Side-chain changes in a minibinder against a CENP-V/GFA domain-containing protein

The binder covers a surface of loops, strands and helical residues on a CENP-V/GFA domain-containing protein from Pseudomonadota, where aliphatic and aromatic side chains lie among polar and charged ones. It is a 63-residue minibinder that meets this surface with two helices. All complexes described here are computed models, and the binding outcomes drawn from them are predictions, not measurements.

Target sequence: MSQKEYKGGCLCGNIKFIATGIPNFPHTCSCTMCQKHSGALTLCWVEFPKDVVQWIGEGGLPSLYRSSDYSSRAFCSRCGSSLGAIDDGPTVGLILGNFDNNGQQELIPLSHSYQESHPQWWEIEIKQE

Starting binder sequence: GKTEAEYEAEDEAKVQAFLAKQRSLSLRPAELYGMSDEEAEEYIAAQGDWLRAQLRRERRDRQ

The two are predicted to dock like this:
């Protein structure tokens, strides 16, 4: 079976990625770190093994900020776009807002983290089909 | 406070509810990638493992 490619990148195009294969654990997160990293109240994530993600833009690998004992937040140093989280372990979290085509059904978040951390007046509805 | 075993039991309940929701949505990646029934069950179980890991990180981060 051909594996599907998921492409995206930062606002200015300097950092670009191709993730190949099956996306895992699409989910939302509203923790304060996600809010500060992105400037958004809720961030949508999907996970891939590091070895299926290629960084193909002119800028190469994204810049990293060491955000915890186990992970770093990825961003573009030219334009500031939040791109993901690169764990010390074998996985990378990518942000659905950076994908060129992010409306595909297999990317729909099914789990929601830290809903208590966004404002009470903030609410999103994610339709399942 | 709660014991580690009590936290793990609460996490497992959340994981089982999540897995039920995953199944009710027609195994979406399974349809996209043409998985056998066995492959689809392994994929769904793996999504549950991701949620377990996330719940453990959340508890650690909140301490």
């Amino acid at each position: 079976m051909s594996q599907k490619e998921y492409k995206g990148g930062c606002l200015c195009g300097n950092i670009k990625f191709i993730a190949t294969g099956i996306p895992n654990f699409p989910h939302t997160c509203s923790c304060t770190m996600c809010q500060k990293h992105s400037g958004a109240l809720t961030l949508c994530w999907v996970e891939f093994p590091k070895d299926v993600v290629q960084w193909i833009g002119e800028g190469g690998l994204p810049s990293l900020y060491r955000s915890s004992d186990y992970s770093s937040r990825a961003f573009c140093s030219r334009c500031g776009s939040s791109l993901g989280a690169i764990d010390d372990g074998p996985t990378v979290g990518l942000i659905l807002g950076n994908f060129d085509n992010n409306g595909q059904q297999e990317l729909i978040p099914l789990s929601h983290s830290y809903q208590e951390s966004h404002p009470q007046w903030w609410e999103i509805e994610i339709k399942q089909e | 406070g709660k014991t580690e075993a009590e936290y793990e039991a609460e996490d497992e309940a959340k994981v089982q509810a999540f897995l039920a929701k995953q199944r009710s949505l027609s195994l979406r990646p399974a349809e996209l990638y043409g998985m056998s029934d066995e492959e689809a069950e392994e994929y769904i179980a793996a999504q549950g493992d991701w949620l377990r890991a996330q719940l453990r990180r959340e508890r650690r981060d909140r301490q």

Each mutant is made from, and compared with, the best design so far, called the parent. All changes are in the binder.

(1) L51T replaces a helix 2 leucine that rests against target F25. The change is predicted to weaken affinity and is not kept. The mutant cannot be placed on the target with confidence, so its contacts are unknown, but a shorter, more polar threonine would plausibly cover the phenyl ring less well.

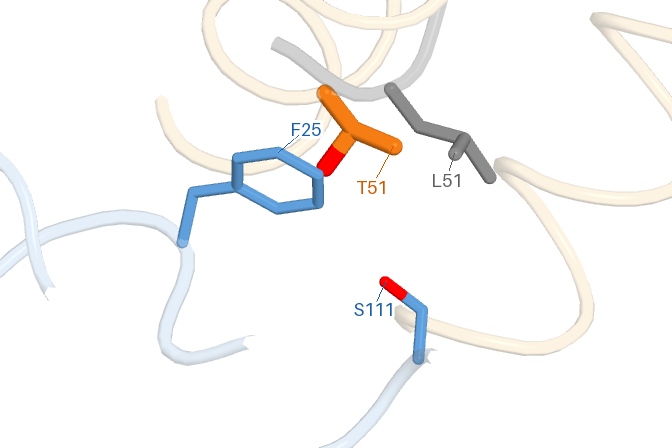
L51T, with the old side chain in gray, the new one in orange, and target F25 and S111 in blue. Throughout, dashed lines are the polar contacts of just the one model drawn; the description keeps to bonds found in a majority of the models.

(2) R28E reverses the charge of a helix 1 residue lying against target Q105. Predicted binding holds steady, and the parent stays. Glutamate makes no lasting contact with the target, which suggests that the arginine contributes little in this parent.

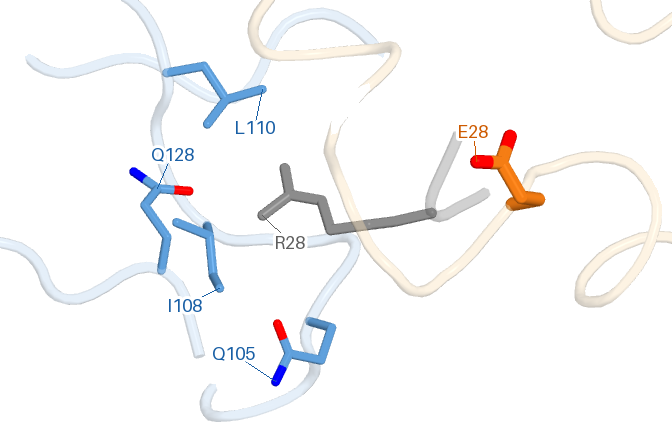
R28E with target Q105, I108, L110 and Q128.

(3) P29V replaces a helix 1 proline that only grazes target E106. The models make this a tighter binder, and it becomes the parent. Valine sits against E106, binder L25 gains contact with target Q105 and I108, and binder R28 hydrogen-bonds to Q105, although binder Y43 loses its bond to the backbone of target P23. Valine restores the backbone NH that proline lacks, which may help this stretch of helix settle against the target.

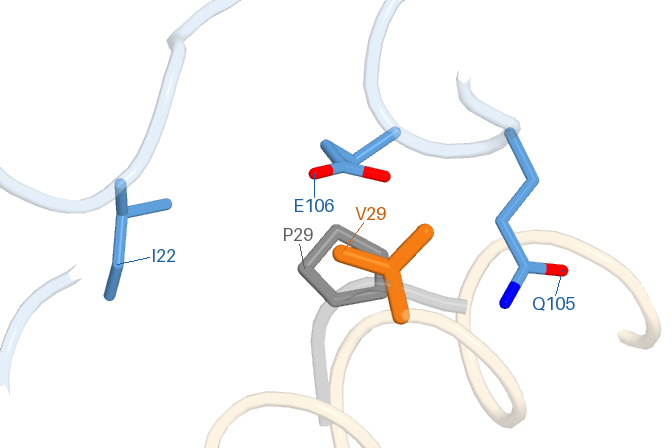
P29V with target I22, Q105 and E106.

(4) Y33D, Q54H and D61W are made together. In the parent, Y33 touches target K4 and I22 and hydrogen-bonds to target Y6, while Q54 and D61 just reach target S113 and Y114, respectively. Predicted affinity comes out behind the parent's, and none is kept. D33 exchanges the tyrosine's partners for target S2. H54 meets target F25 and H27 and bonds to S113, W61 lies against target M33 and Y114, and binder W50 also gains contacts. Losing the ring at position 33 may outweigh these additions, though the changes are not separated.

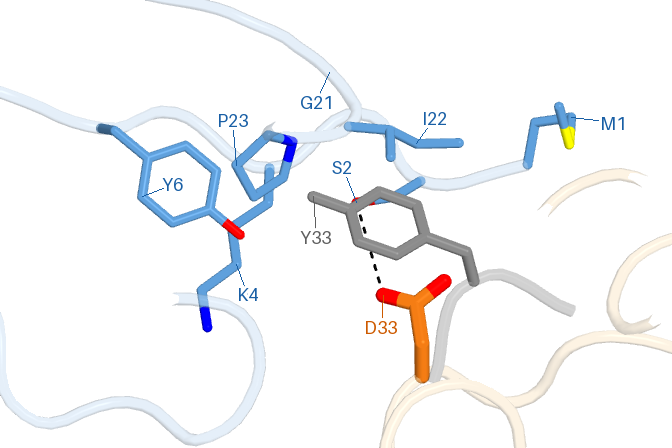
Y33D with target S2, K4, Y6, I22 and P23.

(5) Y33F removes the hydroxyl from the tyrosine that bonds to target Y6 and touches K4 and I22. With this change the modelled complex appears more stable, and F33 is carried forward. The ring keeps K4 and I22 and adds target P23 and E106, while binder Q22 gains hydrogen bonds to target Q128 and the L110 backbone. The site seems to reward a well-seated ring more than the bond to Y6.

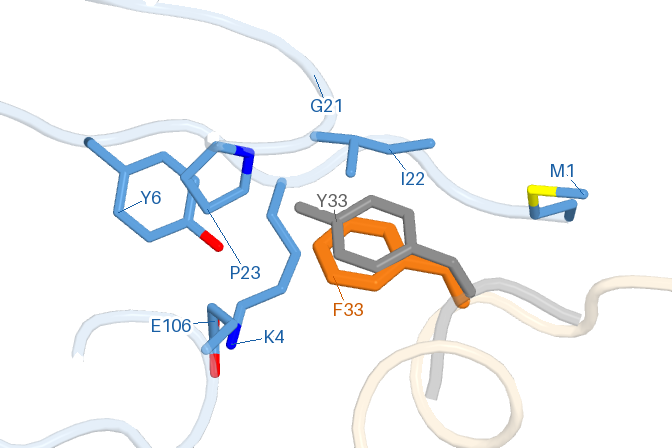
Y33F with target K4, Y6, I22, P23 and E106.

(6) Q22V replaces the helix 1 glutamine that now lies against target L110 and bonds to its backbone and to target Q128. The change leaves predicted affinity as it is, and the parent stays. Valine still touches L110 but forms neither hydrogen bond, and binder Q47 loses contact with L110. Nonpolar contact may compensate for bonds that are worth little when water competes for them.

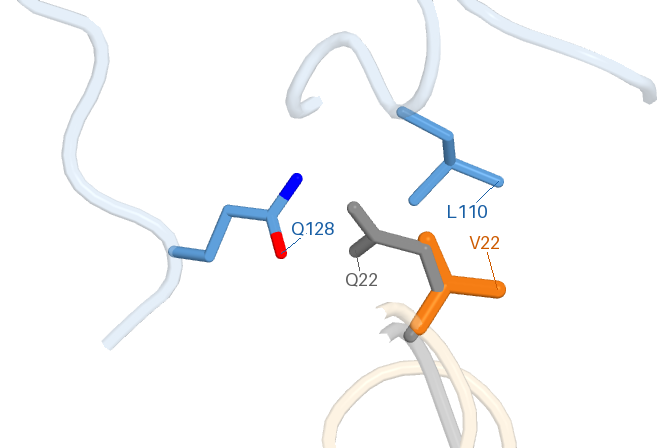
Q22V with target L110 and Q128.

(7) R28Y, L32N and L51Q alter both helices. R28 hydrogen-bonds to target Q105 and the Q128 backbone, L32 touches target E106, and L51 touches target F25. Computed binding deteriorates sharply, and all three are dropped. Y28 meets Q105 without either bond, N32 has no steady partner, and Q51 remains against F25. Binder Q22 loses its bond to target L110, and binder F33 and Q47 part from target P23 and L110, respectively. Exchanging two leucines for polar amides is a plausible cost, consistent with L51T, but no single change can be blamed.

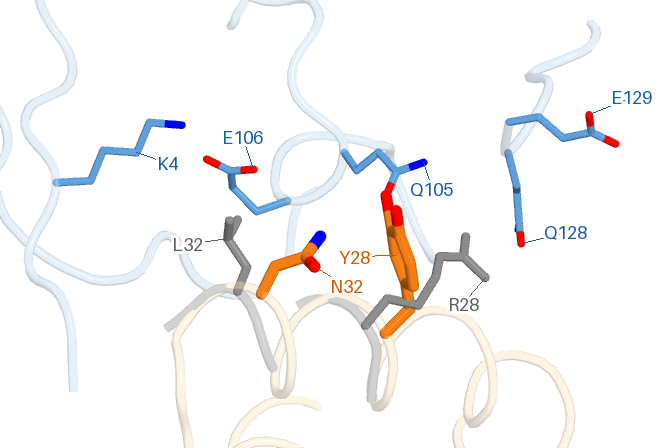
R28Y and L32N with target K4, Q105, E106 and Q128.

(8) L25Y, W50M and R62L are combined. L25 touches target I108, L110 and Q128; W50 spans target N24, F25, E47 and T91; and R62 lies against target Y114 and forms a salt bridge with E116. The mutant is expected to be a looser binder and is set aside. Y25 keeps L110 and bonds to the backbone of target Q105, M50 reaches only N24 and F25, and L62 makes no stable contact. Reduced coverage at position 50 and the missing salt bridge could both contribute, as could the altered fit at position 25.

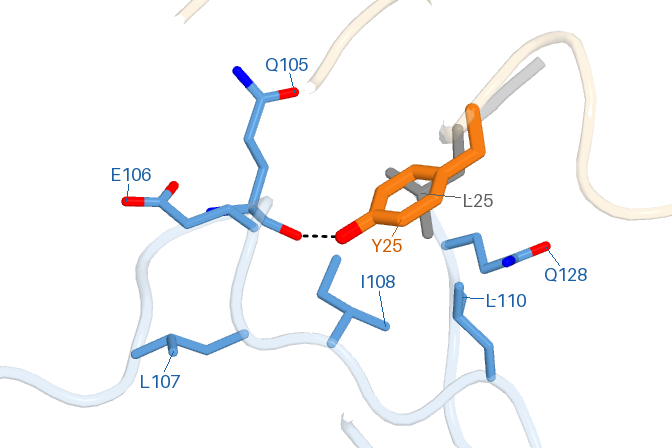
L25Y with target Q105, I108, L110 and Q128.

(9) Y43E replaces a helix 2 tyrosine that rests on target I22. Predicted affinity falls far behind the parent's, so tyrosine stays. Glutamate only brushes target I22 and N24, binder Q22 loses both hydrogen bonds, and binder L25 leaves target Q128. A carboxylate is poorly suited to covering isoleucine, and the losses on helix 1 suggest that the ring also helps position the whole binder.

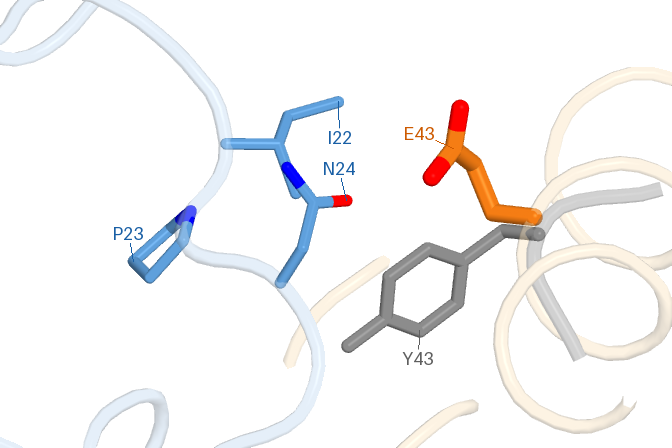
Y43E with target I22, P23 and N24.

(10) V29K puts lysine in place of the valine against target E106. The complex is predicted to be much less stable, and valine is retained. No reliable bound arrangement emerges, so contacts cannot explain the result. Although lysine could in principle pair with E106, the site may lack room for a long, charged side chain.

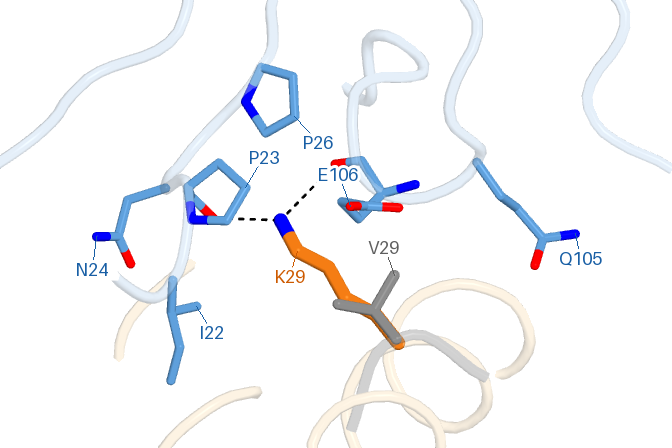
V29K with target I22, P23, Q105 and E106.

(11) Q22N shortens by one methylene the side chain that touches target L110 and bonds to its backbone and to target Q128. The change improves predicted affinity and is carried forward. Asparagine makes the same contacts, so they do not account for the gain. One possibility is that a shorter amide gives up less freedom of movement on binding.

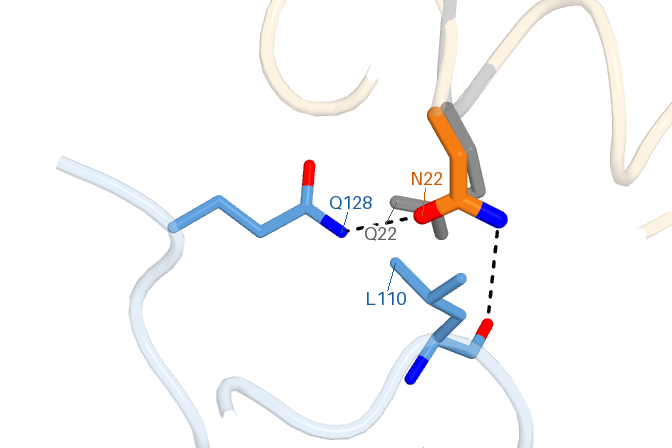
Q22N with target L110 and Q128.

(12) Q63E adds a negative charge to the binder's last residue, which has no regular contact with the target. Binding holds steady in the prediction, and the parent is unchanged. Glutamate also finds no partner, as would suit a terminus exposed to solvent.

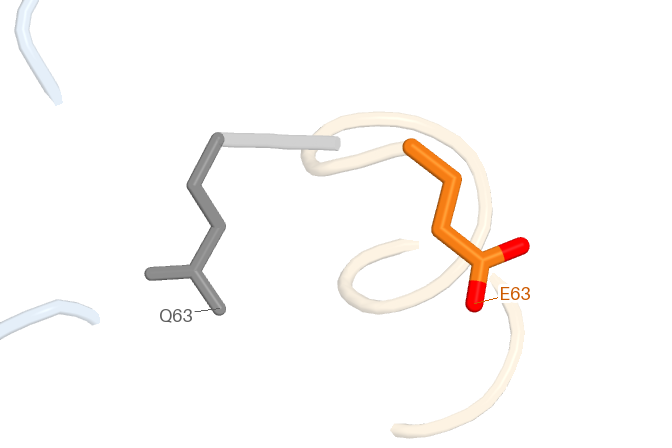
Q63E, with the old binder laid onto the new pose and no target residue near enough to draw.

(13) Q16R, L32I and A46E are made together. Q16 and A46 have no steady target partners, and L32 only grazes target E106 in this parent. The mutant is predicted to bind more tightly, and all three changes are kept. R16 makes no lasting contact, I32 lightly touches target S2, K4, Q105 and E106, and E46 just reaches target N24. Binder F33 gains contact with target Q3 and a hydrogen bond from its backbone to S2. Closer engagement of the target's N-terminus may explain the gain, but it cannot be assigned to one change.

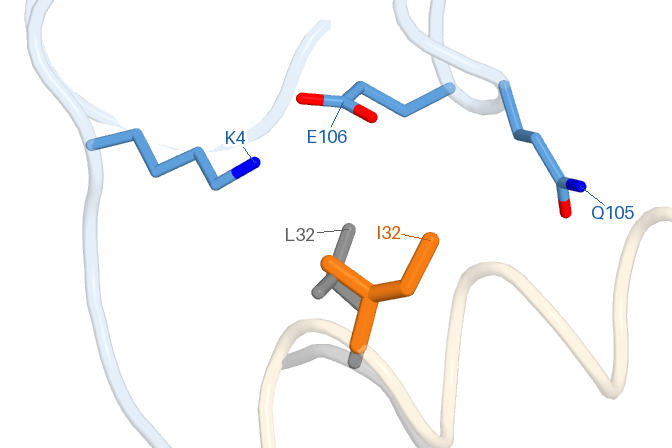
L32I with target K4, Q105 and E106.

(14) F33E replaces the residue whose ring lies among target Q3, K4, I22, P23 and E106 and whose backbone bonds to target S2. Computed affinity comes out behind the parent's, and phenylalanine stays. Glutamate bonds to S2 but loses the ring's contacts and brings its charge close to that of E106; binder M35 also parts from target M1. Lost packing and charge repulsion are the likely causes, in line with the mutant containing Y33D.

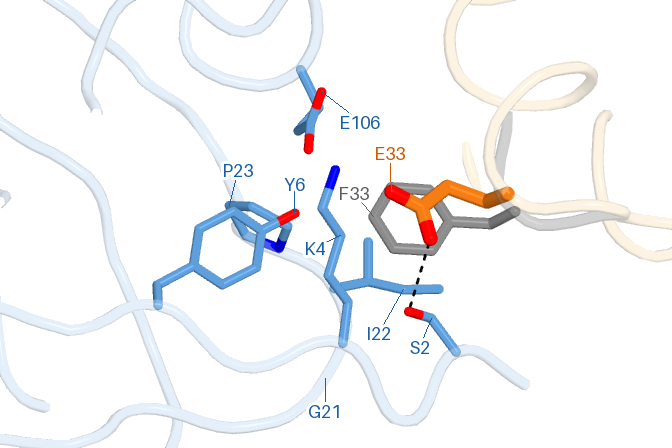
F33E with target S2, K4, I22, P23 and E106.

(15) F18Y adds a hydroxyl to a helix 1 ring that touches target F25, L110 and S111. The modelled complex appears less stable, and the change is dropped. Tyrosine keeps L110 and S111 but not F25, binder R28 loses its bonds to target Q105 and Q128, and binder F33 loses target Q3. The hydroxyl may fit poorly in this largely nonpolar spot and shift the helix.

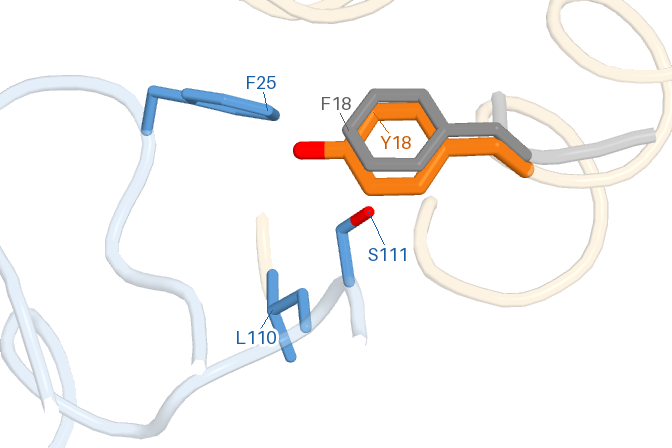
F18Y with target F25, L110 and S111.

(16) E58D shortens a helix 2 acid that hydrogen-bonds to target S113 and lies against Y114. The binder is expected to be neither tighter nor looser, so the parent stays. Aspartate keeps Y114 but loses the bond, while binder Q54 forms bonds to target H27 and S113, which may make up the difference.

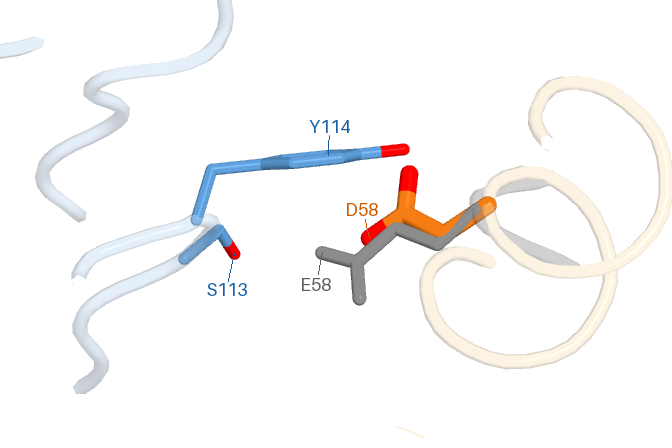
E58D with target S113 and Y114.

(17) Y7L replaces a tyrosine early in helix 1 that has no lasting target contact. Predicted affinity comes out even with the parent's, and the change is not adopted. Leucine likewise has no steady partner, suggesting that this position lies outside the interface.

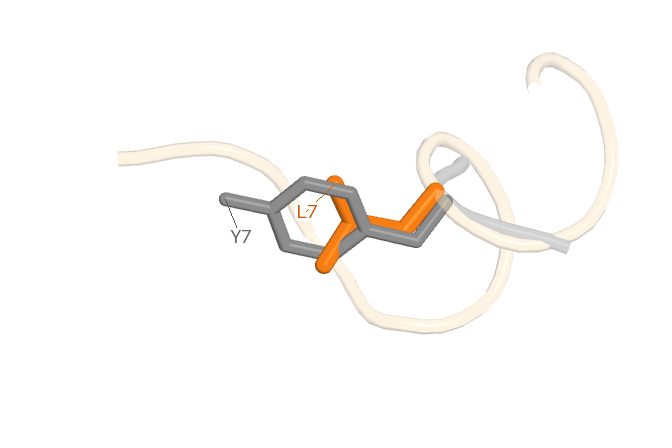
Y7L, with no target residue near enough to draw.

(18) G34M adds a side chain at a loop position that skims target M1 and S2. The modelled complex appears as stable as the parent's, and glycine is retained. Methionine touches the same residues just as lightly, so its extra bulk apparently finds nothing to grip.

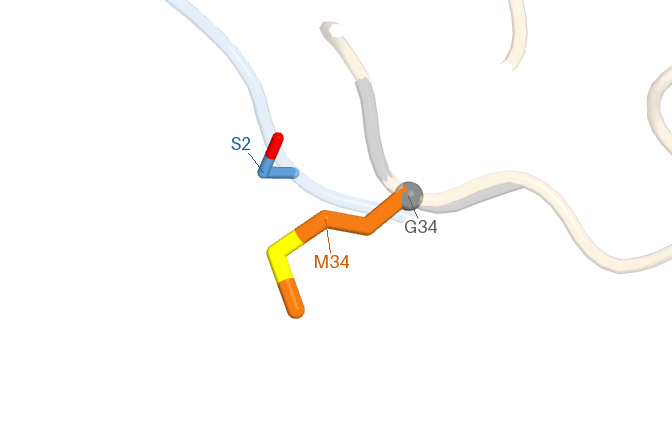
G34M with target S2.

The best design overall is mutant 13, which differs from the start by Q16R, Q22N, P29V, L32I, Y33F and A46E. It is predicted to bind far better than the starting design, and its interface is modelled with confidence.

Final binder sequence: GKTEAEYEAEDEAKVRAFLAKNRSLSLRVAEIFGMSDEEAEEYIAEQGDWLRAQLRRERRDRQ

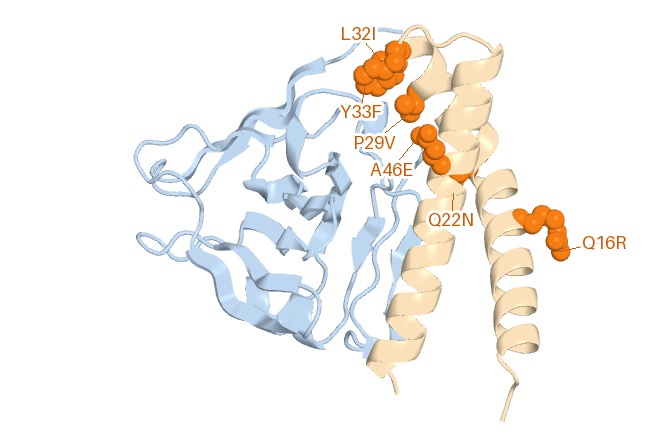
The final complex, with the target in pale blue, the binder in pale orange and the side chains that differ from the start as orange spheres.

The predictions favor a binder that covers the target's nonpolar side chains with aromatic rings. These are phenylalanine at binder position 33 against target I22 and P23, tyrosine at 43 against I22, and phenylalanine at 18 against target F25 and L110. They also favor leucine at 51 on F25 and a compact valine at 29 beside target E106. At binder position 22, asparagine bonding to target Q128 and the L110 backbone does best, while glutamine and valine are about equal. Binder L25, W50 and R62, the last paired with target E116, seem worth keeping, although they are tested only as a group, as are the favored R16, I32 and E46.

The predictions disfavor acids at binder positions 33 and 43, lysine or proline at 29, a ring hydroxyl at 18 or 33, and polar replacements at 51. Positions 7, 28, 34, 58 and 63 tolerate the single changes tried. Across the series, predicted binding seems to depend more on well-fitted nonpolar contact than on additional hydrogen bonds.